Scientist: The target is a NifU family protein from Erysipelotrichaceae: MNEKKVEKVLDKIRPYIQRDGGDVTLDHLQDDIAYVRFHGACVGCMSLDATFYGGIRDLLLEELPQLRDVRIISDNMY

The starting binder is a nanobody: QVQLQESGGGLVQAGGSLRLSCAASGSISHILNMGWYRQAPGKQREFVAISLGDLLSYAGSVKGRFTISRDNAKNTVYLQMNSLEPEDTAVYYCNVYVNRRGYWGQGTQVTVSA

Co-folded model of the target and the binder:
């Protein structure tokens, strides 16, 4: 699995995250696990619903079946 | 405030079809994603399908049988379920992320008899 494939899928979801005042980036790949970071005051200031994060994780795993897992890293506000 | 109304569940024989609907109403300014989950007795809730804009994704167990769709003018998400199997028996939950908050429907029972 390479980072460019993960970035292609993230590019499809990123505009929707940005409309909510946030952003999403690939932090790194390790052992076919994608570590994905969410950014932004709205994302960090409002408790994101665990279902929202789970939904994004499930989507990424279905679109990128070579991944073993997707792990979500929430950015701290400071 | 956002309200969700689910409909379309029921009893069906194996091989049959059902269409679930979930309509969001109230003060809706921004819908991010809409999706479906299900929970069978004694099991954890599991992912079924999600729509994030025009990006659609499905759990492997339902690919080719279920189709998620949206009517953005009505703020409604659908799940067309074809070729139903007894293993699809569960309470199906609509989930939406709208106005930067997650909402769940109350659930609708789908029962597939052999």
């Amino acid at each position: 699995m390479n980072e460019k494939k993960v970035e292609k899928v993230l590019d499809k979801i990123r505009p929707y995250i940005q409309r909510d005042g946030g952003d999403v980036t690939l932090d790194h790949l390790q052992d076919d696990i994608a570590y994905v970071r969410f950014h932004g005051a709205c994302v960090g200031c409002m408790s994101l619903d665990a279902t929202f994060y789970g939904g994004i994780r499930d989507l990424l795993l279905e679109e990128l079946p070579q991944l073993r897992d997707v792990r979500i890293i929430s950015d701290n506000m400071y | 405030q956002v309200q969700l109304q689910e409909s379309g569940g029921g009893l069906v024989q194996a091989g049959g079809s059902l269409r679930l609907s979930c309509a969001a109403s109230g003060s809706i300014s921004h819908i991010l994603n809409m999706g479906w989950y299900r929970q069978a007795p004694g099991k954890q809730r599991e992912f079924v399908a999600i729509s994030l804009g025009d990006l659609l994704s499905y759990a492997g167990s339902v690919k080719g049988r279920f189709t998620i769709s949206r009517d953005n003018a009505k703020n409604t998400v659908y799940l067309q379920m074809n070729s139903l199997e007894p293993e699809d028996t569960a309470v199906y939950y609509c989930n939406v992320y709208v106005n930067r908050r997650g909402y769940w429907g109350q659930g609708t029972q789908v029962t597939v008899s052999a």

With both chains numbered sequentially, how does it sit?

Colleague: It lies against a mostly helical surface. Binder L32, I50, L52 and L55 cover a patch including target I13, Y16, F52 and L59, while CDR3 reaches target D20, T51 and F52. All structures and binding changes here are computed predictions, not measurements.

Scientist: Binder I50, in CDR2, rests on target G55 and L59. Would I50N be preferred over the starting design?

Colleague: No, the original is predicted to bind better. The variant has no reliable pose, perhaps because a polar amide suits this nonpolar patch poorly.

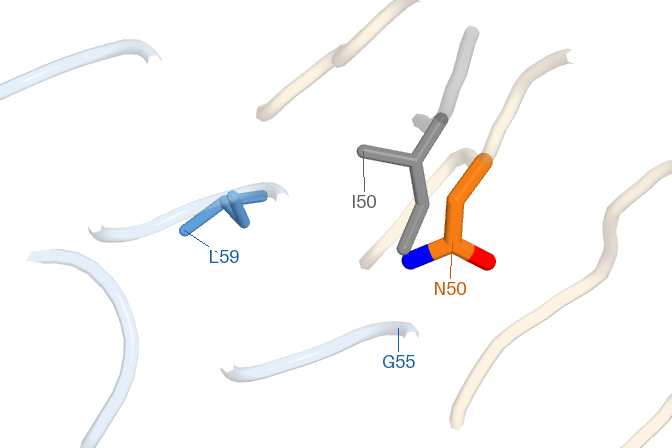
I50N beside target G55 and L59, with the old side chain gray, the new one orange and target residues blue. In every panel, a dashed line is a polar contact in that particular model; some don't hold up in repeat predictions, and the text doesn't count them.

Scientist: Binder G102, in CDR3, grazes target D49. How does G102L change affinity?

Colleague: It probably lowers it, and the modelled placement becomes uncertain. There may be little room for a side chain.

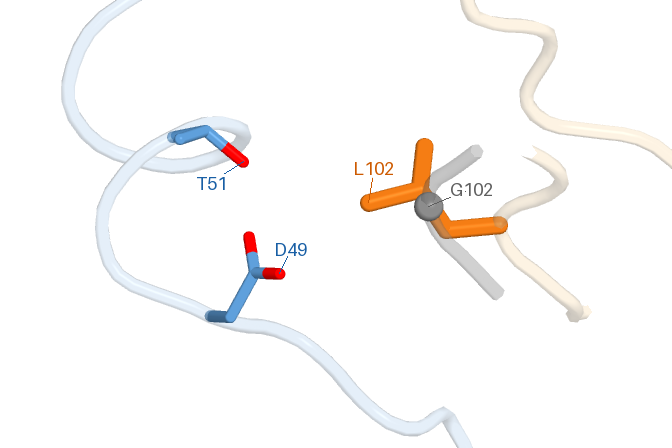
G102L beside target D49 and T51.

Scientist: Binder G53, in CDR2, just reaches target Y16. What verdict would you give G53D together with G102A?

Colleague: Unfavourable; predicted binding goes down, with no settled pose. Either glycine might provide needed flexibility or clearance, but this step cannot separate them.

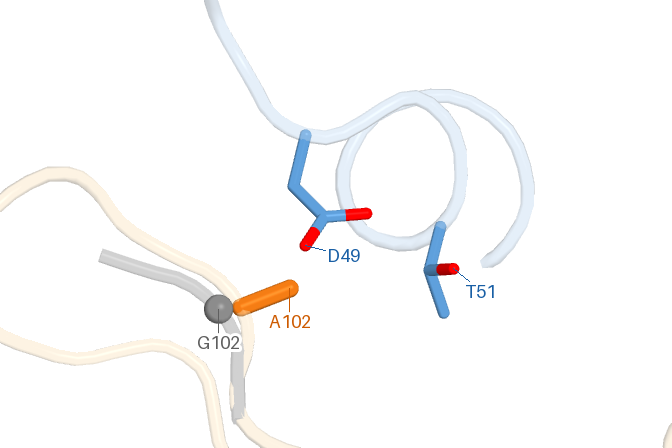
G102A laid onto the earlier design's pose, beside target D49 and T51.

Scientist: Binder L56, in CDR2, brushes target E63. Does binding rise after L56I?

Colleague: Yes, it is predicted to rise, making this the running best. Isoleucine only skims target L59 and E62, but binder L32 gains target I17, and binder L55 gains target I13 and E63. Binder D54 loses its backbone hydrogen bond to target Y16. The benefit may come indirectly, through repositioned neighbours.

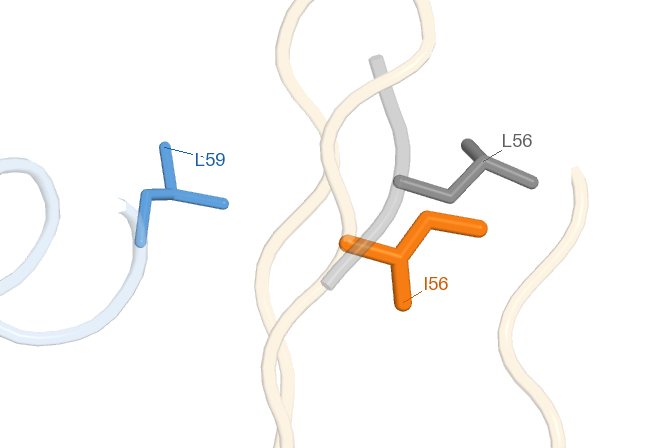
L56I beside target L59.

Scientist: Binder L32, in CDR1, contacts target Y16, I17 and F52. Binder S57, in CDR2, meets target L59 and hydrogen-bonds to target D58's backbone. Would L32W with S57R be preferred?

Colleague: No, the running best is predicted to bind far better. No dependable pose emerges; either larger side chain could crowd the interface.

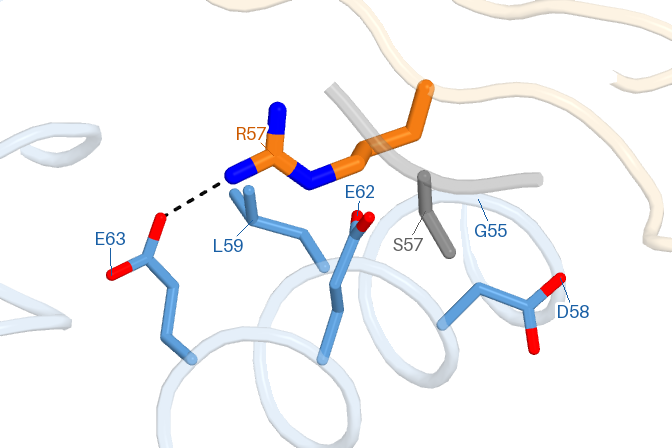
S57R beside target G55, D58, L59, E62 and E63.

Scientist: Binder Y97, in CDR3, lies against target L48 and F52 and hydrogen-bonds to target D49. How does Y97T change affinity?

Colleague: Expected affinity drops. Threonine keeps no steady contact, probably lacking the reach of tyrosine's ring and hydroxyl.

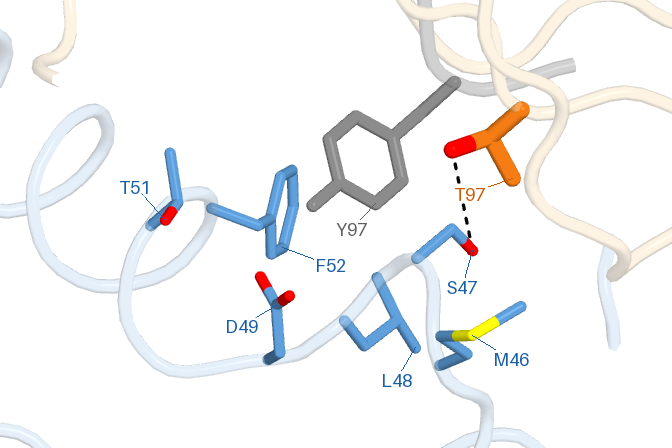
Y97T near target L48, D49 and F52.

Scientist: Binder H30, in CDR1, leans on target R19. What is your verdict on H30Y?

Colleague: Unfavourable; modelled binding goes down. Tyrosine still meets only that arginine, while binder L52, L55 and S57 lose packing with target L59, E63 and D58 respectively. That may outweigh a hydrogen bond gained between binder D54 and target Y16.

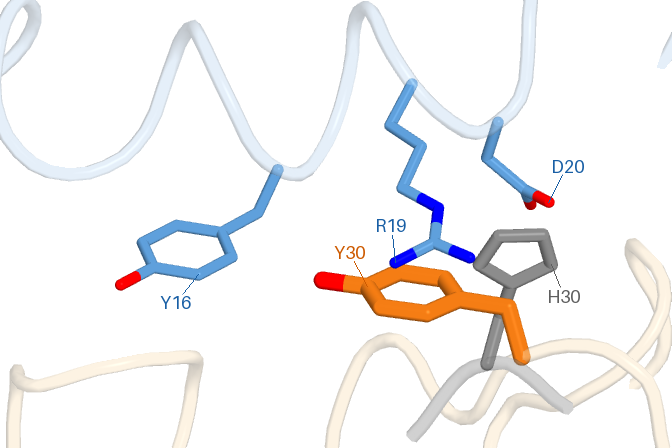
H30Y beside target Y16, R19 and D20.

Scientist: Binder S57 contacts target D58 and L59. Does binding rise after S57T?

Colleague: No, it is predicted to fall. Threonine meets target L59 and E62 and hydrogen-bonds to target E63, but the pose shifts. Lost packing elsewhere, on target K12, I17 and T51, may be the cost.

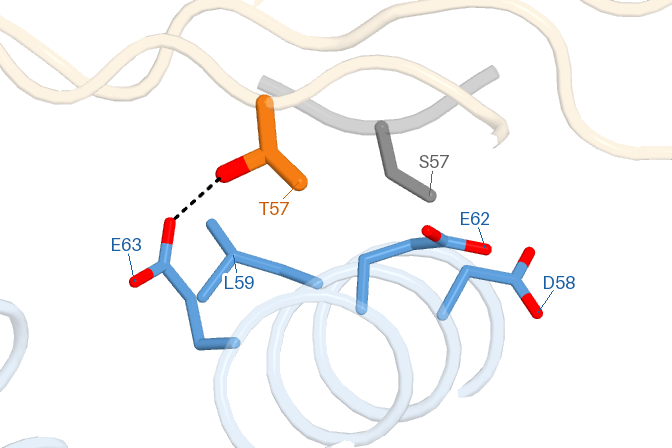
S57T beside target D58, L59, E62 and E63.

Scientist: Binder I56 skims target L59 and E62. Binder R100, in CDR3, touches target M46 and hydrogen-bonds to the backbones of target D20 and S47. Would I56Y with R100K be preferred?

Colleague: No, predictions favour the running best. The pose shifts, tyrosine grazes target E63, and lysine touches only target C42. Losing arginine's hydrogen bonds may matter, though neither substitution is isolated.

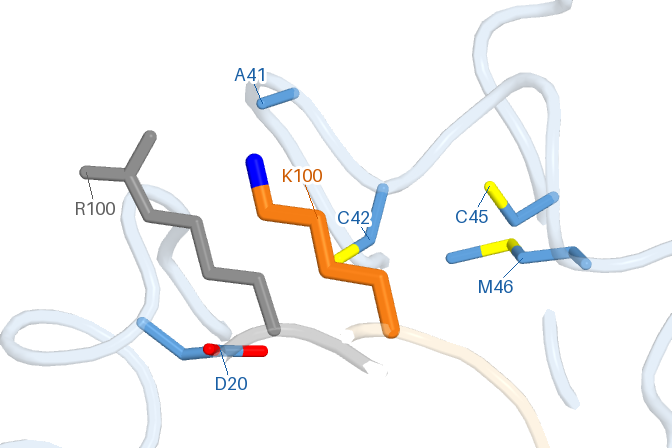
R100K near target D20, C42 and M46.

Scientist: Binder N33, in CDR1, hardly reaches target F52. What does N33F do to affinity?

Colleague: It raises predicted affinity and is carried forward. The ring lies on target T51, F52 and G55, plausibly filling underused space. Binder framework residues Y37 and F47 also gain contacts with target D58 and E62 respectively.

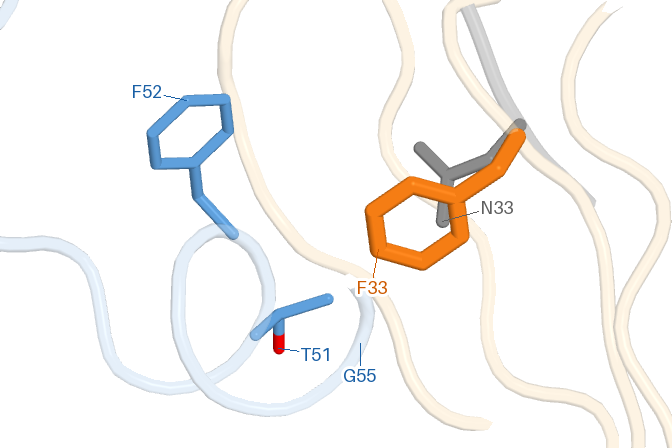
N33F beside target T51, F52 and G55.

Scientist: Binder H30 now only brushes target R19 and D20. What verdict does H30Y get here?

Colleague: Favourable; computed binding goes up, and it joins the running best. Tyrosine packs against both residues and hydrogen-bonds to target Y16's backbone, while binder R100 gains a salt bridge to target D20. Only N33F distinguishes this from the earlier attempt, so that ring may position the loop to suit tyrosine.

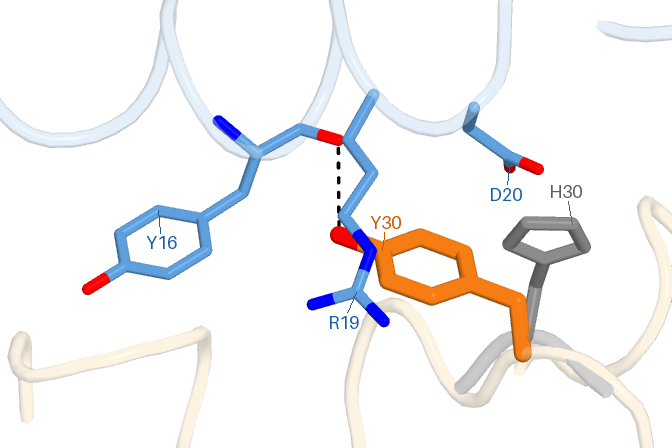
H30Y beside target Y16, R19 and D20.

Scientist: Binder L52, in CDR2, nestles against target I13, Y16 and L59. Does binding rise after L52S?

Colleague: No, predicted binding falls sharply, without a reliable pose. Small, polar serine probably leaves this hydrophobic patch unfilled.

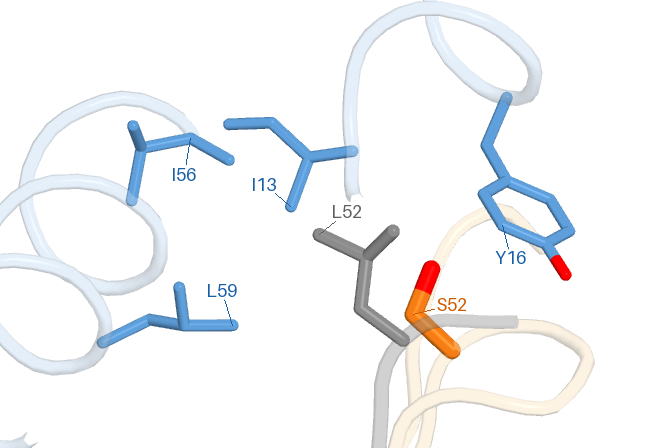
L52S beside target I13, Y16, I56 and L59.

Scientist: Binder F33 covers target T51, F52 and G55. Would F33Q be preferred?

Colleague: No, the running best is expected to bind far better. Glutamine hydrogen-bonds to target T51's backbone, apparently a poor exchange for the ring's packing. Binder Y30 also loses its bond to target Y16.

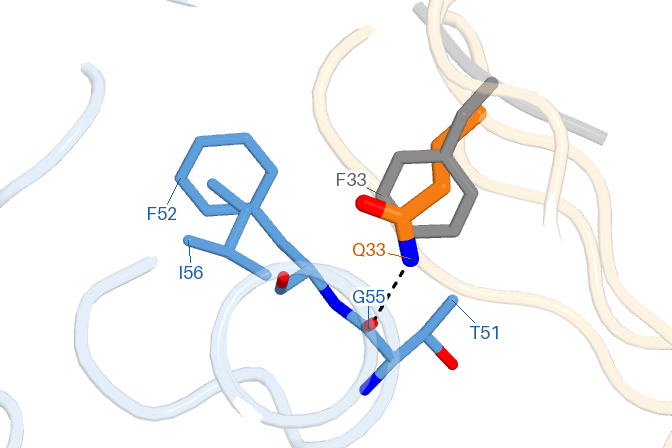
F33Q beside target T51, F52, G55 and I56.

Scientist: How does replacing that same ring through F33M change affinity?

Colleague: Predicted affinity falls. Methionine keeps target F52 and G55 but misses T51, and binder Y30 again loses that bond. It fares better than glutamine, suggesting that nonpolar character helps and a broad ring helps more.

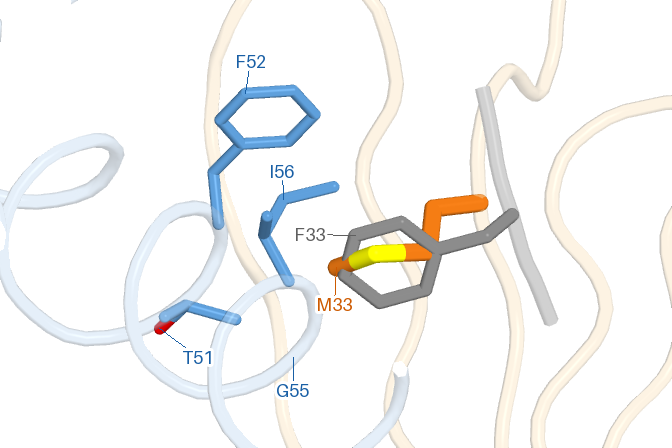
F33M beside target T51, F52, G55 and I56.

Scientist: Binder L52 contacts target I13, Y16 and L59, and binder Y97 now contacts target D49, T51 and F52. Your verdict on L52F with Y97R?

Colleague: Strongly unfavourable; modelled binding goes far down. Phenylalanine reaches target I13, I17, I56 and L59, and arginine touches target F52 and forms a salt bridge with target D20. However, binder F33 loses target T51 and G55. Either substitution might disturb that packing.

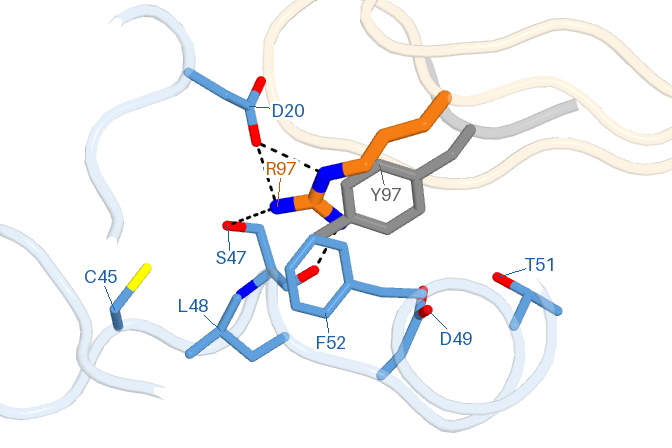
Y97R near target D20, D49, T51 and F52.

Scientist: Binder S57 now hydrogen-bonds to target E63, and binder N95, in CDR3, to target T51. Does binding rise after S57T with N95T?

Colleague: Yes, it is predicted to rise, and both are kept. Binder T57 retains the bond and adds packing against target L59 and E62. Binder T95 barely reaches target T51, which bonds to binder W104 instead. Threonine's extra methyl may help at 57, but S57T alone hurt earlier, so the gain could depend on N95T or the intervening substitutions.

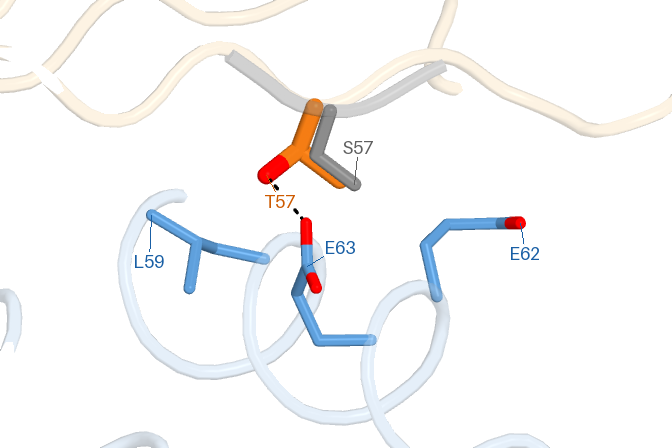
S57T beside target L59, E62 and E63.

Scientist: Binder R100 pairs with target D20 and touches target C42, while binder G102's backbone hydrogen-bonds to target D49. Would R100V with G102R be preferred?

Colleague: No, the running best is predicted to bind far better. The variant finds no convincing pose. Valine cannot form the salt bridge and arginine may not fit at 102, but their shares are unknown.

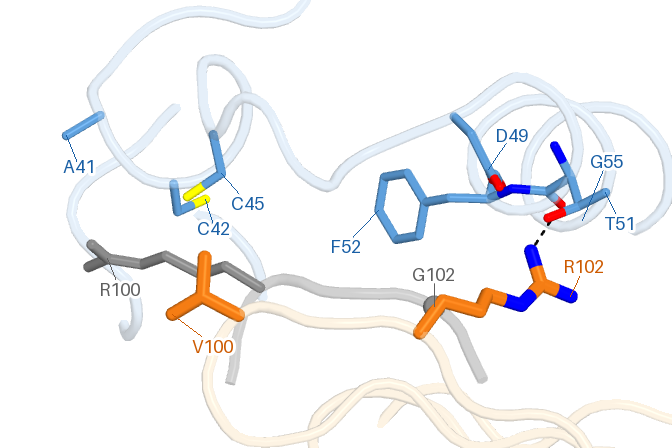
R100V and G102R near target C42, D49, T51 and F52.

Scientist: Binder I56 now grazes target E63. How does reverting it with I56L change affinity?

Colleague: Predicted affinity is about unchanged, so isoleucine stays. Leucine makes the same glancing contact, suggesting that isoleucine's earlier advantage depended on its surroundings.

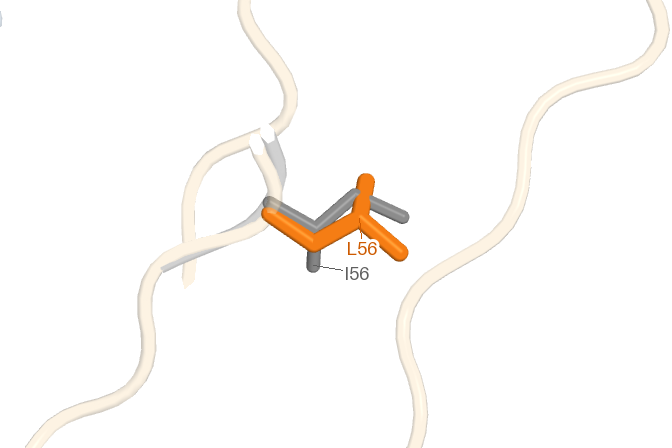
I56L, with no target residue close enough to draw.

Scientist: Which design is best overall?

Colleague: The one carrying H30Y, N33F, L56I, S57T and N95T. It has a confidently modelled interface and is predicted to bind far better than the start: QVQLQESGGGLVQAGGSLRLSCAASGSISYILFMGWYRQAPGKQREFVAISLGDLITYAGSVKGRFTISRDNAKNTVYLQMNSLEPEDTAVYYCTVYVNRRGYWGQGTQVTVSA

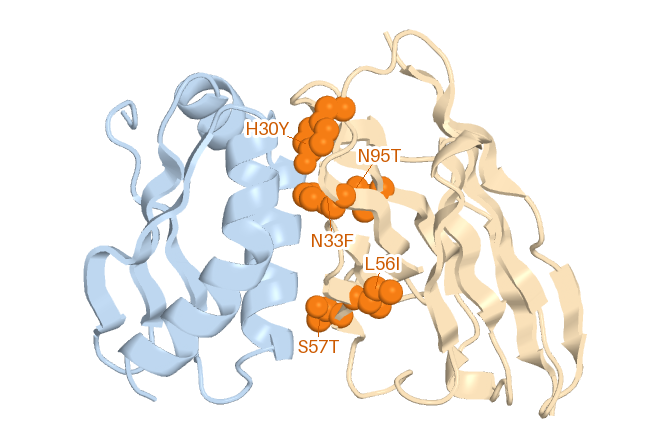
The final complex, with the target pale blue, the binder pale orange and side chains that differ from the start as orange spheres.

Scientist: What does this target want from a binder?

Colleague: The predictions favour a hydrophobic centre: binder L32, I50 and L52 against target I13, Y16, I17 and L59, with aromatic rings at binder 33 and 97 around target F52. Polar contacts surround it, joining binder R100 to target D20, binder Y37 to target D58, and binder W104 to target T51. Binder Y30 is favoured once F33 is present, and binder T57 in the later design alongside T95.

They disfavour polar replacements at binder 33, 50 and 52, a short side chain at 97, and bulk in place of glycine at 102. They also suggest avoiding a new hydrogen bond or salt bridge that comes at the expense of the central packing.